Researcher: This site on serine O-acetyltransferase from Alteromonadales is a greasy helical surface of leucines, valines and phenylalanines, bordered by arginines, serines and tyrosines. A binder has to cover the nonpolar middle while leaving those polar groups with partners or access to water.

The target sequence is: MKKESSVIRLYRLANYFYRKDYKGIARVLTRVLRLLFSAEIPASCYLGCGVELKHGGLGIVLHDNLQVGENTVIYQNVTIGGREQHGTPKIGKGVYIGAGACILGNVIVGDGARIGASSVVLKDVVEGTTVVGNPARQVEK

The starting design, a 67-residue minibinder, is: DDEEDEDELEEEREEIVYQFVDQIERTTARAERAGKMDDPDFVAEFIQDIERQFDDLLAKYAAAVLS

Modelled complex:
């Protein structure tokens, strides 16, 4: 079985305790994660199997309760956050999120989508498509 | 050459962190088998154990960086 990275393993341990309602333990492990990896990965997130956080998650900031589908790859300095009182973004399976991208608000990123580096995604991304820019727009195949 | 030195330092740091995470996972597995996670005194000791292991990690990390 292929070994997950240390940042993901520590997140999964924090998530495990969070789901068991041992929030004190989850909080300590998440604090350790932030100090070790310079990443903000809330224990409440749902990161699917095979999710990769590149460069040890450096600079990644994820929203509470974020759902990320299996085998999605997230590069460094990515921000996935909410907007005001809107819901959390939902990230599909096998998505590629380039370094420095921002995904903000109640958006759905479809399976297999590719988000270009430094892009600012404010609207849903159709599965299998590539978006780039600020604001992000779909690129012709 | 500078890229090779950076890669070697990164690998050493990753191994130290890997060992720490592995130890925490083992500590957790033992706590699960003991079945005492509902006991607040046990939980407090478990948290202190995590903190001590993290302090040990920091000492190893500092030694590797300063050497």
């Amino acid at each position: 079985m292929k070994k997950e990275s240390s940042v993901i393993r520590l997140y999964r341990l924090a998530n495990y305790f969070y789901r068991k309602d041992y929030k004190g333990i989850a909080r300590v492990l998440t604090r350790v994660l932030r100090l070790l990896f310079s990443a903000e990965i809330p224990a409440s997130c749902y990161l699917g199997c095979g999710v990769e956080l590149k460069h040890g998650g450096l600079g990644i900031v994820l929203h509470d309760n974020l759902q990320v589908g299996e085998n999605t790859v997230i590069y460094q300095n990515v921000t996935i956050g909410g907007r005001e009182q809107h819901g959390t973004p939902k990230i599909g399976k096998g998505v590629y999120i380039g370094a420095g991208a921002c995904i903000l608000g109640n958006v759905i990123v479809g399976d297999g989508a590719r988000i270009g580096a430094s892009s600012v995604v404010l609207k849903d991304v159709v599965e299998g498509t590539t978006v780039v820019g600020n604001p992000a727009r779909q690129v012709e195949k | 050459d500078d890229e090779e030195d950076e890669d070697e330092l990164e690998e050493e740091r990753e191994e130290i962190v890997y060992q720490f995470v592995d130890q925490i996972e083992r500590t957790t597995a033992r706590a699960e088998r003991a079945g005492k996670m509902d006991d607040p005194d046990f939980v407090a000791e478990f948290i202190q154990d995590i903190e001590r292991q993290f302090d040990d990690l920091l000492a190893k990390y500092a030694a590797a960086v300063l050497s």

Modeller: Two binder helices and their connecting loop lie against that surface. All structures and binding outcomes here are computational estimates, and none has been measured. We compare each mutant with the reference, meaning the best design so far.

Researcher: What does F20→M + V21→S + V43→F do to the binder?

Modeller: It is predicted to weaken binding. In the starting design, F20 rests on target V32 and L36, V21 on target R9, and V43 on target I25. The mutant has no reliable pose, so its contacts are unknown. Serine may remove useful nonpolar packing, but no single swap can be blamed.

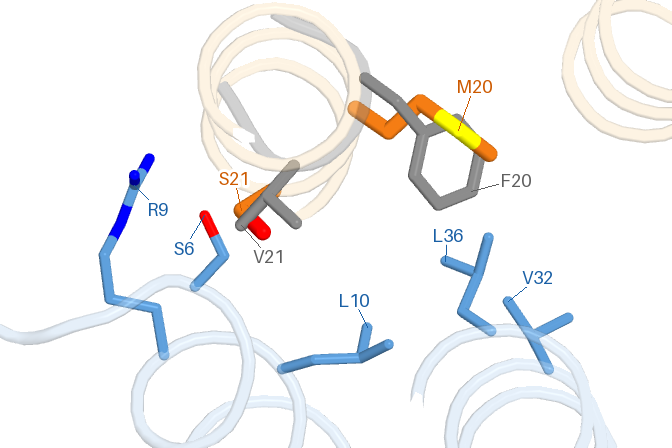
F20→M and V21→S overlaid on the reference pose near target R9, V32 and L36, with old side chains gray, new ones orange and target residues blue. In every panel, a dashed line is a polar contact in that particular model; the text counts only contacts that most of the models share.

Researcher: And M37→K + V43→L + F46→V?

Modeller: Predicted affinity is about unchanged, so the reference stays. Binder M37 packs against target F17 and Y22, whereas K37 makes a backbone hydrogen bond to Y22 and brings its positive charge near target K20. L43 adds contact with target Y22, while the smaller V46 loses target F17. The gains and losses may cancel.

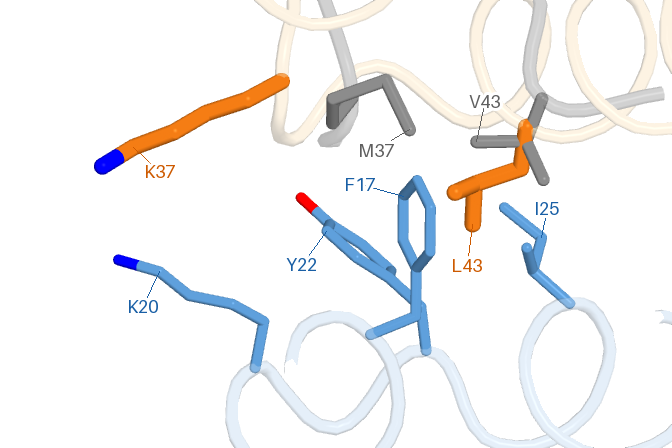
M37→K and V43→L beside target F17, K20, Y22 and I25.

Researcher: How about V17→L + V21→S + E25→S, all in the first helix?

Modeller: That combination is predicted to destabilize the complex. In the reference, V17 sits against target L36 and F37, while V21 touches target R9 and E25 forms a salt bridge with it. The mutant cannot be placed with confidence. V21→S has now appeared in two weaker mutants, which makes it a suspect without isolating it.

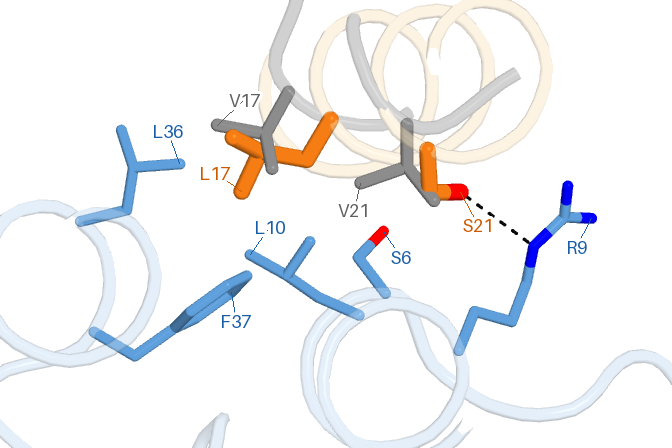
V17→L and V21→S with target S6, R9, L10, L36 and F37.

Researcher: What happens with Y18→W + E25→I + E32→M?

Modeller: Predicted affinity falls. Binder Y18 and E25 both engage target R9, and E32 hydrogen-bonds to target Y16. Isoleucine and methionine cannot reproduce the glutamates' polar interactions, and tryptophan needs more room than tyrosine. Without a trustworthy pose, these remain possible causes.

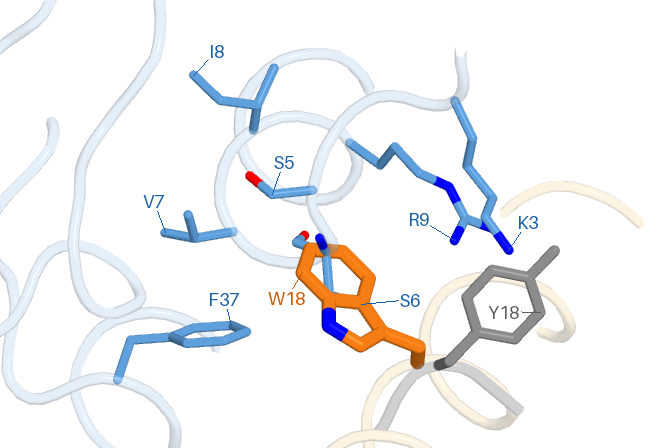
Y18→W overlaid on the reference pose, near target K3, S5, S6 and R9.

Researcher: And Y18→S + I24→W + D38→F?

Modeller: These swaps are expected to hurt binding. They replace the ring lying on target R9, the isoleucine against target L13, and the loop aspartate that hydrogen-bonds to target Y22. No dependable pose emerges, so I cannot tell whether lost contacts or added bulk matter more.

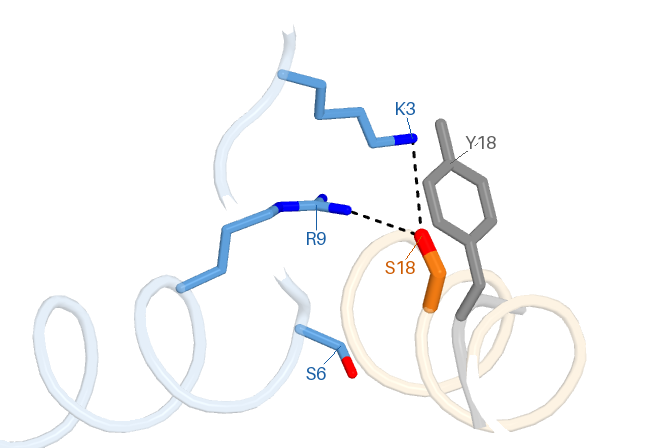
Y18→S beside target K3, S6 and R9.

Researcher: What about V17→T + D22→R + F54→Y?

Modeller: Binding is predicted to stay about level. T17, shaped much like valine, keeps target L36 and F37, and binder position 22 only grazes target R9 with either charge. Y54 retains target V32 and L35 but loses L36, which binder Y61 picks up. A few contacts disappear elsewhere, and the starting design remains the reference.

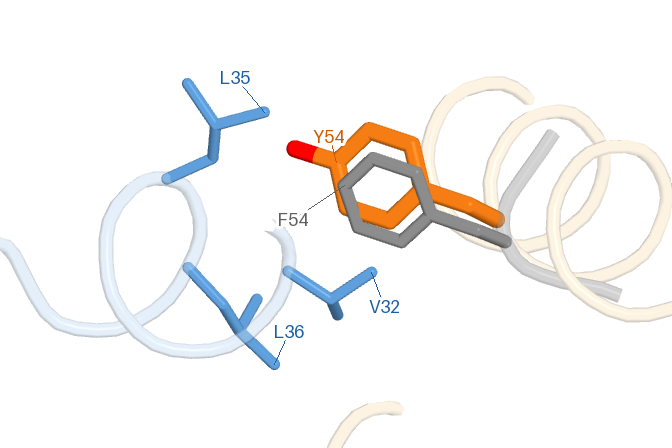
F54→Y with target V32, L35 and L36.

Researcher: What does V21→P do alone?

Modeller: It is expected to reduce affinity. Valine lies against target R9, and the proline mutant has no well-defined binding pose. Proline lacks the backbone NH needed for helical hydrogen bonding, so it probably distorts the first helix where it meets the target.

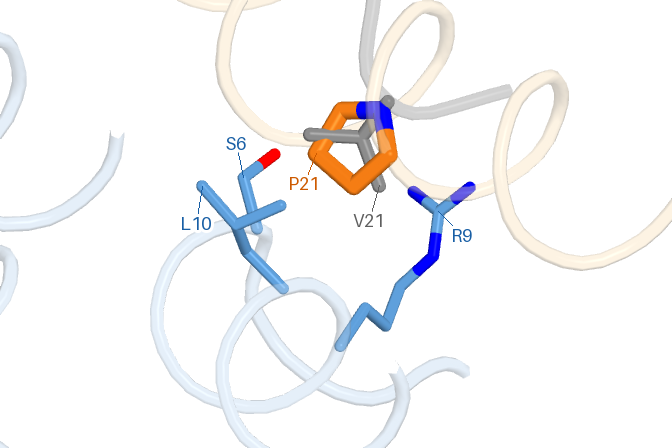
V21→P overlaid on the reference pose by target S6, R9 and L10.

Researcher: And I47→S, in the second helix?

Modeller: Predicted affinity hardly moves, and the swap is not kept. Isoleucine contacts target I25, while serine only brushes G24, I25 and V28. Elsewhere, binder T28 gains target Y16 and binder D38 loses its bond to target Y22. A large hydrophobic side chain seems dispensable at 47.

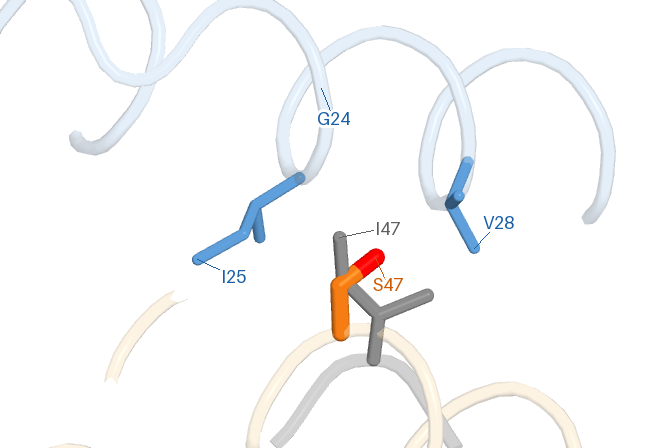
I47→S facing target G24, I25 and V28.

Researcher: How does E25→M fare?

Modeller: It is predicted to strengthen binding greatly, and this mutant becomes the reference. The salt bridge to target R9 disappears, and methionine only skims R9 and L13, so its own contacts do not explain the gain. Along the helix, binder E14 now hydrogen-bonds to target S6, including its backbone, and binder V17 packs against S6. Some contacts with target F17, Y22 and L36 are lost.

Perhaps the helix seats better with methionine, which is flexible and suits helices. Serine and isoleucine at 25 appeared in weaker mutants alongside other swaps, so we cannot conclude that removing the charge is enough.

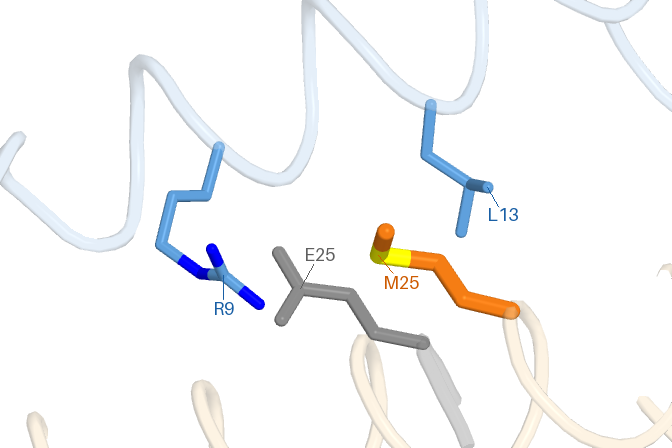
E25→M next to target R9 and L13.

Researcher: With M25 in place, what about D2→E + Y18→N + V43→I?

Modeller: Predicted affinity rises, and all three swaps carry forward. Before the swap, Y18 spreads over target K3, S5, S6 and R9 and hydrogen-bonds to the backbone of target E4. N18 instead hydrogen-bonds to R9, a good donor for its amide oxygen. Binder R13 also gains a bond to the backbone of target L36.

I43 touches target Y22 and I25 as valine did, and binder position 2 makes no lasting contact. The new hydrogen bonds are a plausible cause, though no swap is isolated.

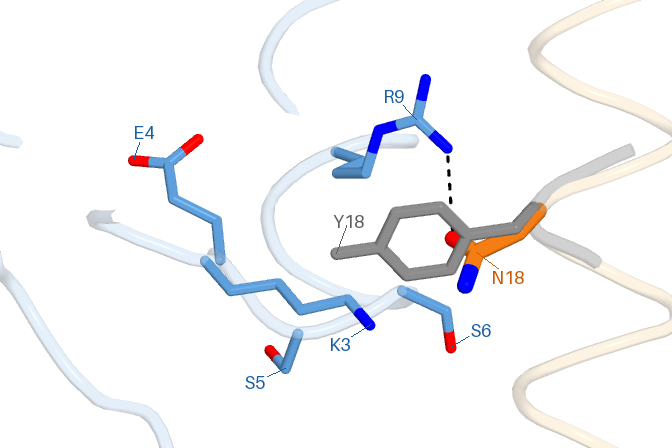
Y18→N among target K3, E4, S5, S6 and R9.

Researcher: And I24→N + E32→T + I47→W?

Modeller: This mutant is predicted to destabilize the complex severely and is set aside. In the reference, I24 covers target L13 and F17, E32 bonds to target Y16, and I47 meets target G24 and I25. The new contacts cannot be assigned reliably. Asparagine may suit the greasy patch poorly, threonine may fall short of Y16, or tryptophan may crowd the target helix.

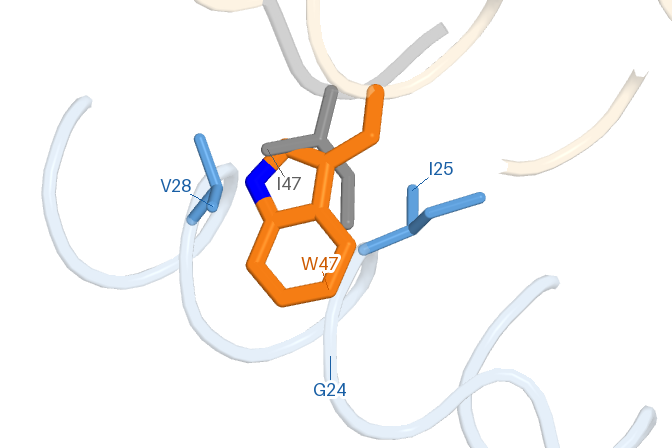
I47→W near target G24, I25 and V28.

Researcher: What does the charge reversal R30→E do?

Modeller: It is expected to neither help nor hurt, so R30 stays. Neither side chain at this first-helix position holds a contact with the target, which probably explains the indifference.

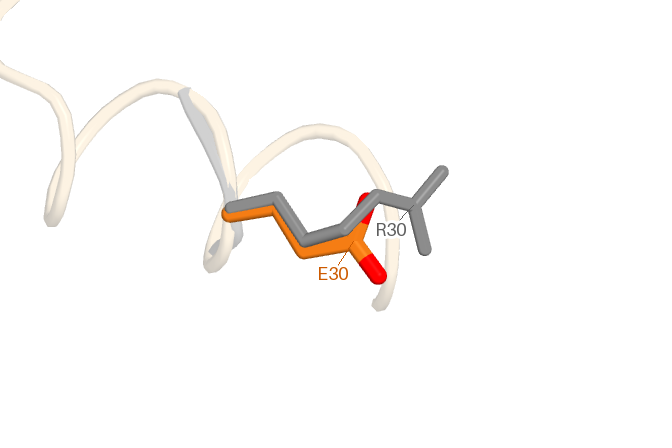
R30→E, with no target residue close enough to be drawn.

Researcher: How about I47→E + F54→G + L57→A?

Modeller: Together they are expected to enhance affinity, giving a new reference. E47 keeps target G24 and I25 and adds V28, presumably using the nonpolar stem of glutamate. G54 and A57 give up most of their positions' packing against target V32, L35 and L36.

Elsewhere, binder V17 and F20 gain target L10, and binder I50 takes up target I25 as binder I43 leaves it. Trimming the second helix may let the binder settle differently, but that inference applies to the three swaps as a set.

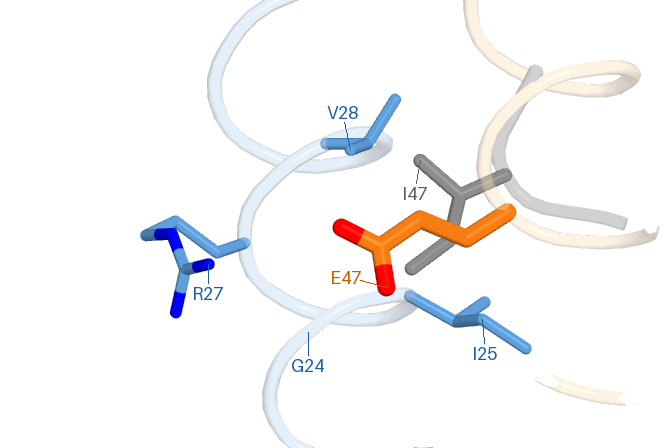
I47→E with target G24, I25, R27 and V28.

Researcher: What comes of E10→T + E14→D + E32→R?

Modeller: Predicted binding is much the same, and the reference holds. T10 loses only a glancing contact with target H55. The shorter D14 still hydrogen-bonds to target S6, though no longer to its backbone, and R32 bonds to target Y16 as glutamate did. A tyrosine hydroxyl can both donate and accept, which may explain why either charge serves.

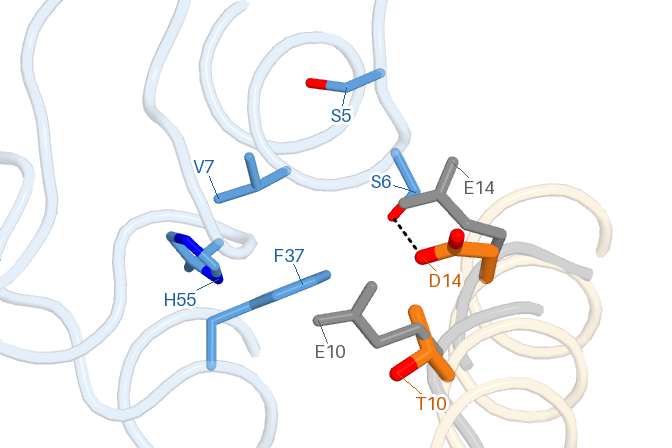
E14→D and E10→T near target S5, S6, V7, F37 and H55.

Researcher: And E47→H + I50→T + L58→I?

Modeller: The complex is predicted to be about equally stable, so none is adopted. H47 keeps target G24 and I25 but loses V28, and T50 keeps target L29 but loses I25. I58 adds target V32 to its contacts with L35 and L36, possibly offsetting those losses.

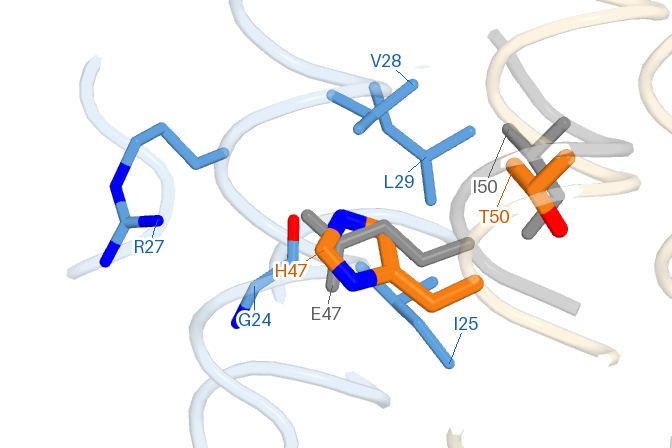
E47→H and I50→T beside target G24, I25, V28 and L29.

Researcher: What about E47→Q alone?

Modeller: Predicted affinity holds roughly steady, and E47 stays. Glutamine lies against the same target residues, G24, I25 and V28, so the negative charge appears unnecessary. Binder E51 loses its salt bridge to target R31 at no evident cost.

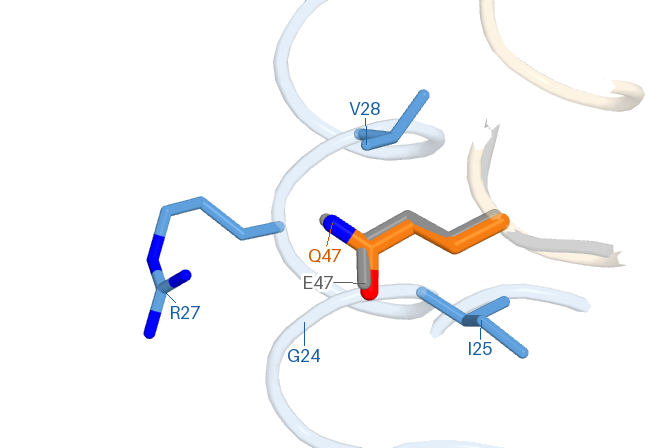
E47→Q facing target G24, I25, R27 and V28.

Researcher: Which design is best overall?

Modeller: The one carrying D2→E + Y18→N + E25→M + V43→I + I47→E + F54→G + L57→A. It is predicted to bind far more strongly than the start, and its interface is modelled with confidence.

Its sequence is: DEEEDEDELEEEREEIVNQFVDQIMRTTARAERAGKMDDPDFIAEFEQDIERQGDDALAKYAAAVLS

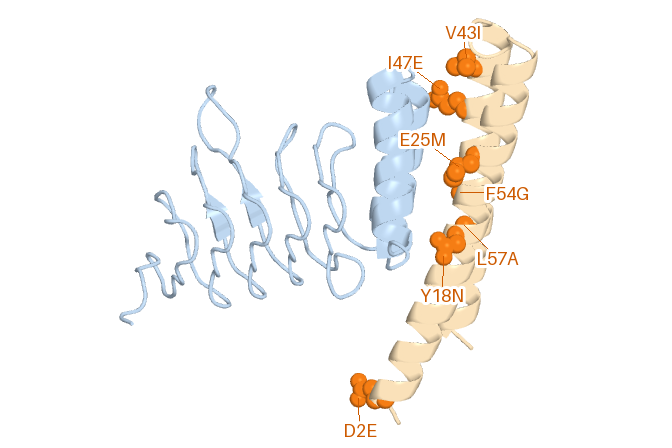
The whole final complex, with the target pale blue, the binder pale orange and side chains that differ from the start as orange spheres.

Researcher: So what does this target want from a binder?

Modeller: The predictions favor a nonpolar center. Binder V17, F20, V21 and I24 together cover target L10, L13, F17, L29, V32 and F37. From the second helix, F46 and I50 close around target I25, while L58 and Y61 cover target L36.

Around the edge, they favor polar partners: binder E14 for target S6, N18 and D22 for target R9, E32 for target Y16, and R13 for the backbone of target L36. The clearest single preference is methionine over glutamate at binder position 25, even at the price of a salt bridge. Position 47 accepts several polar side chains, and small residues at 54 and 57 are favored in combination with E47.

The predictions argue against proline at 21. Less certainly, because these swaps came with others, they also argue against serine at 21, asparagine or tryptophan at 24, and tryptophan at 47.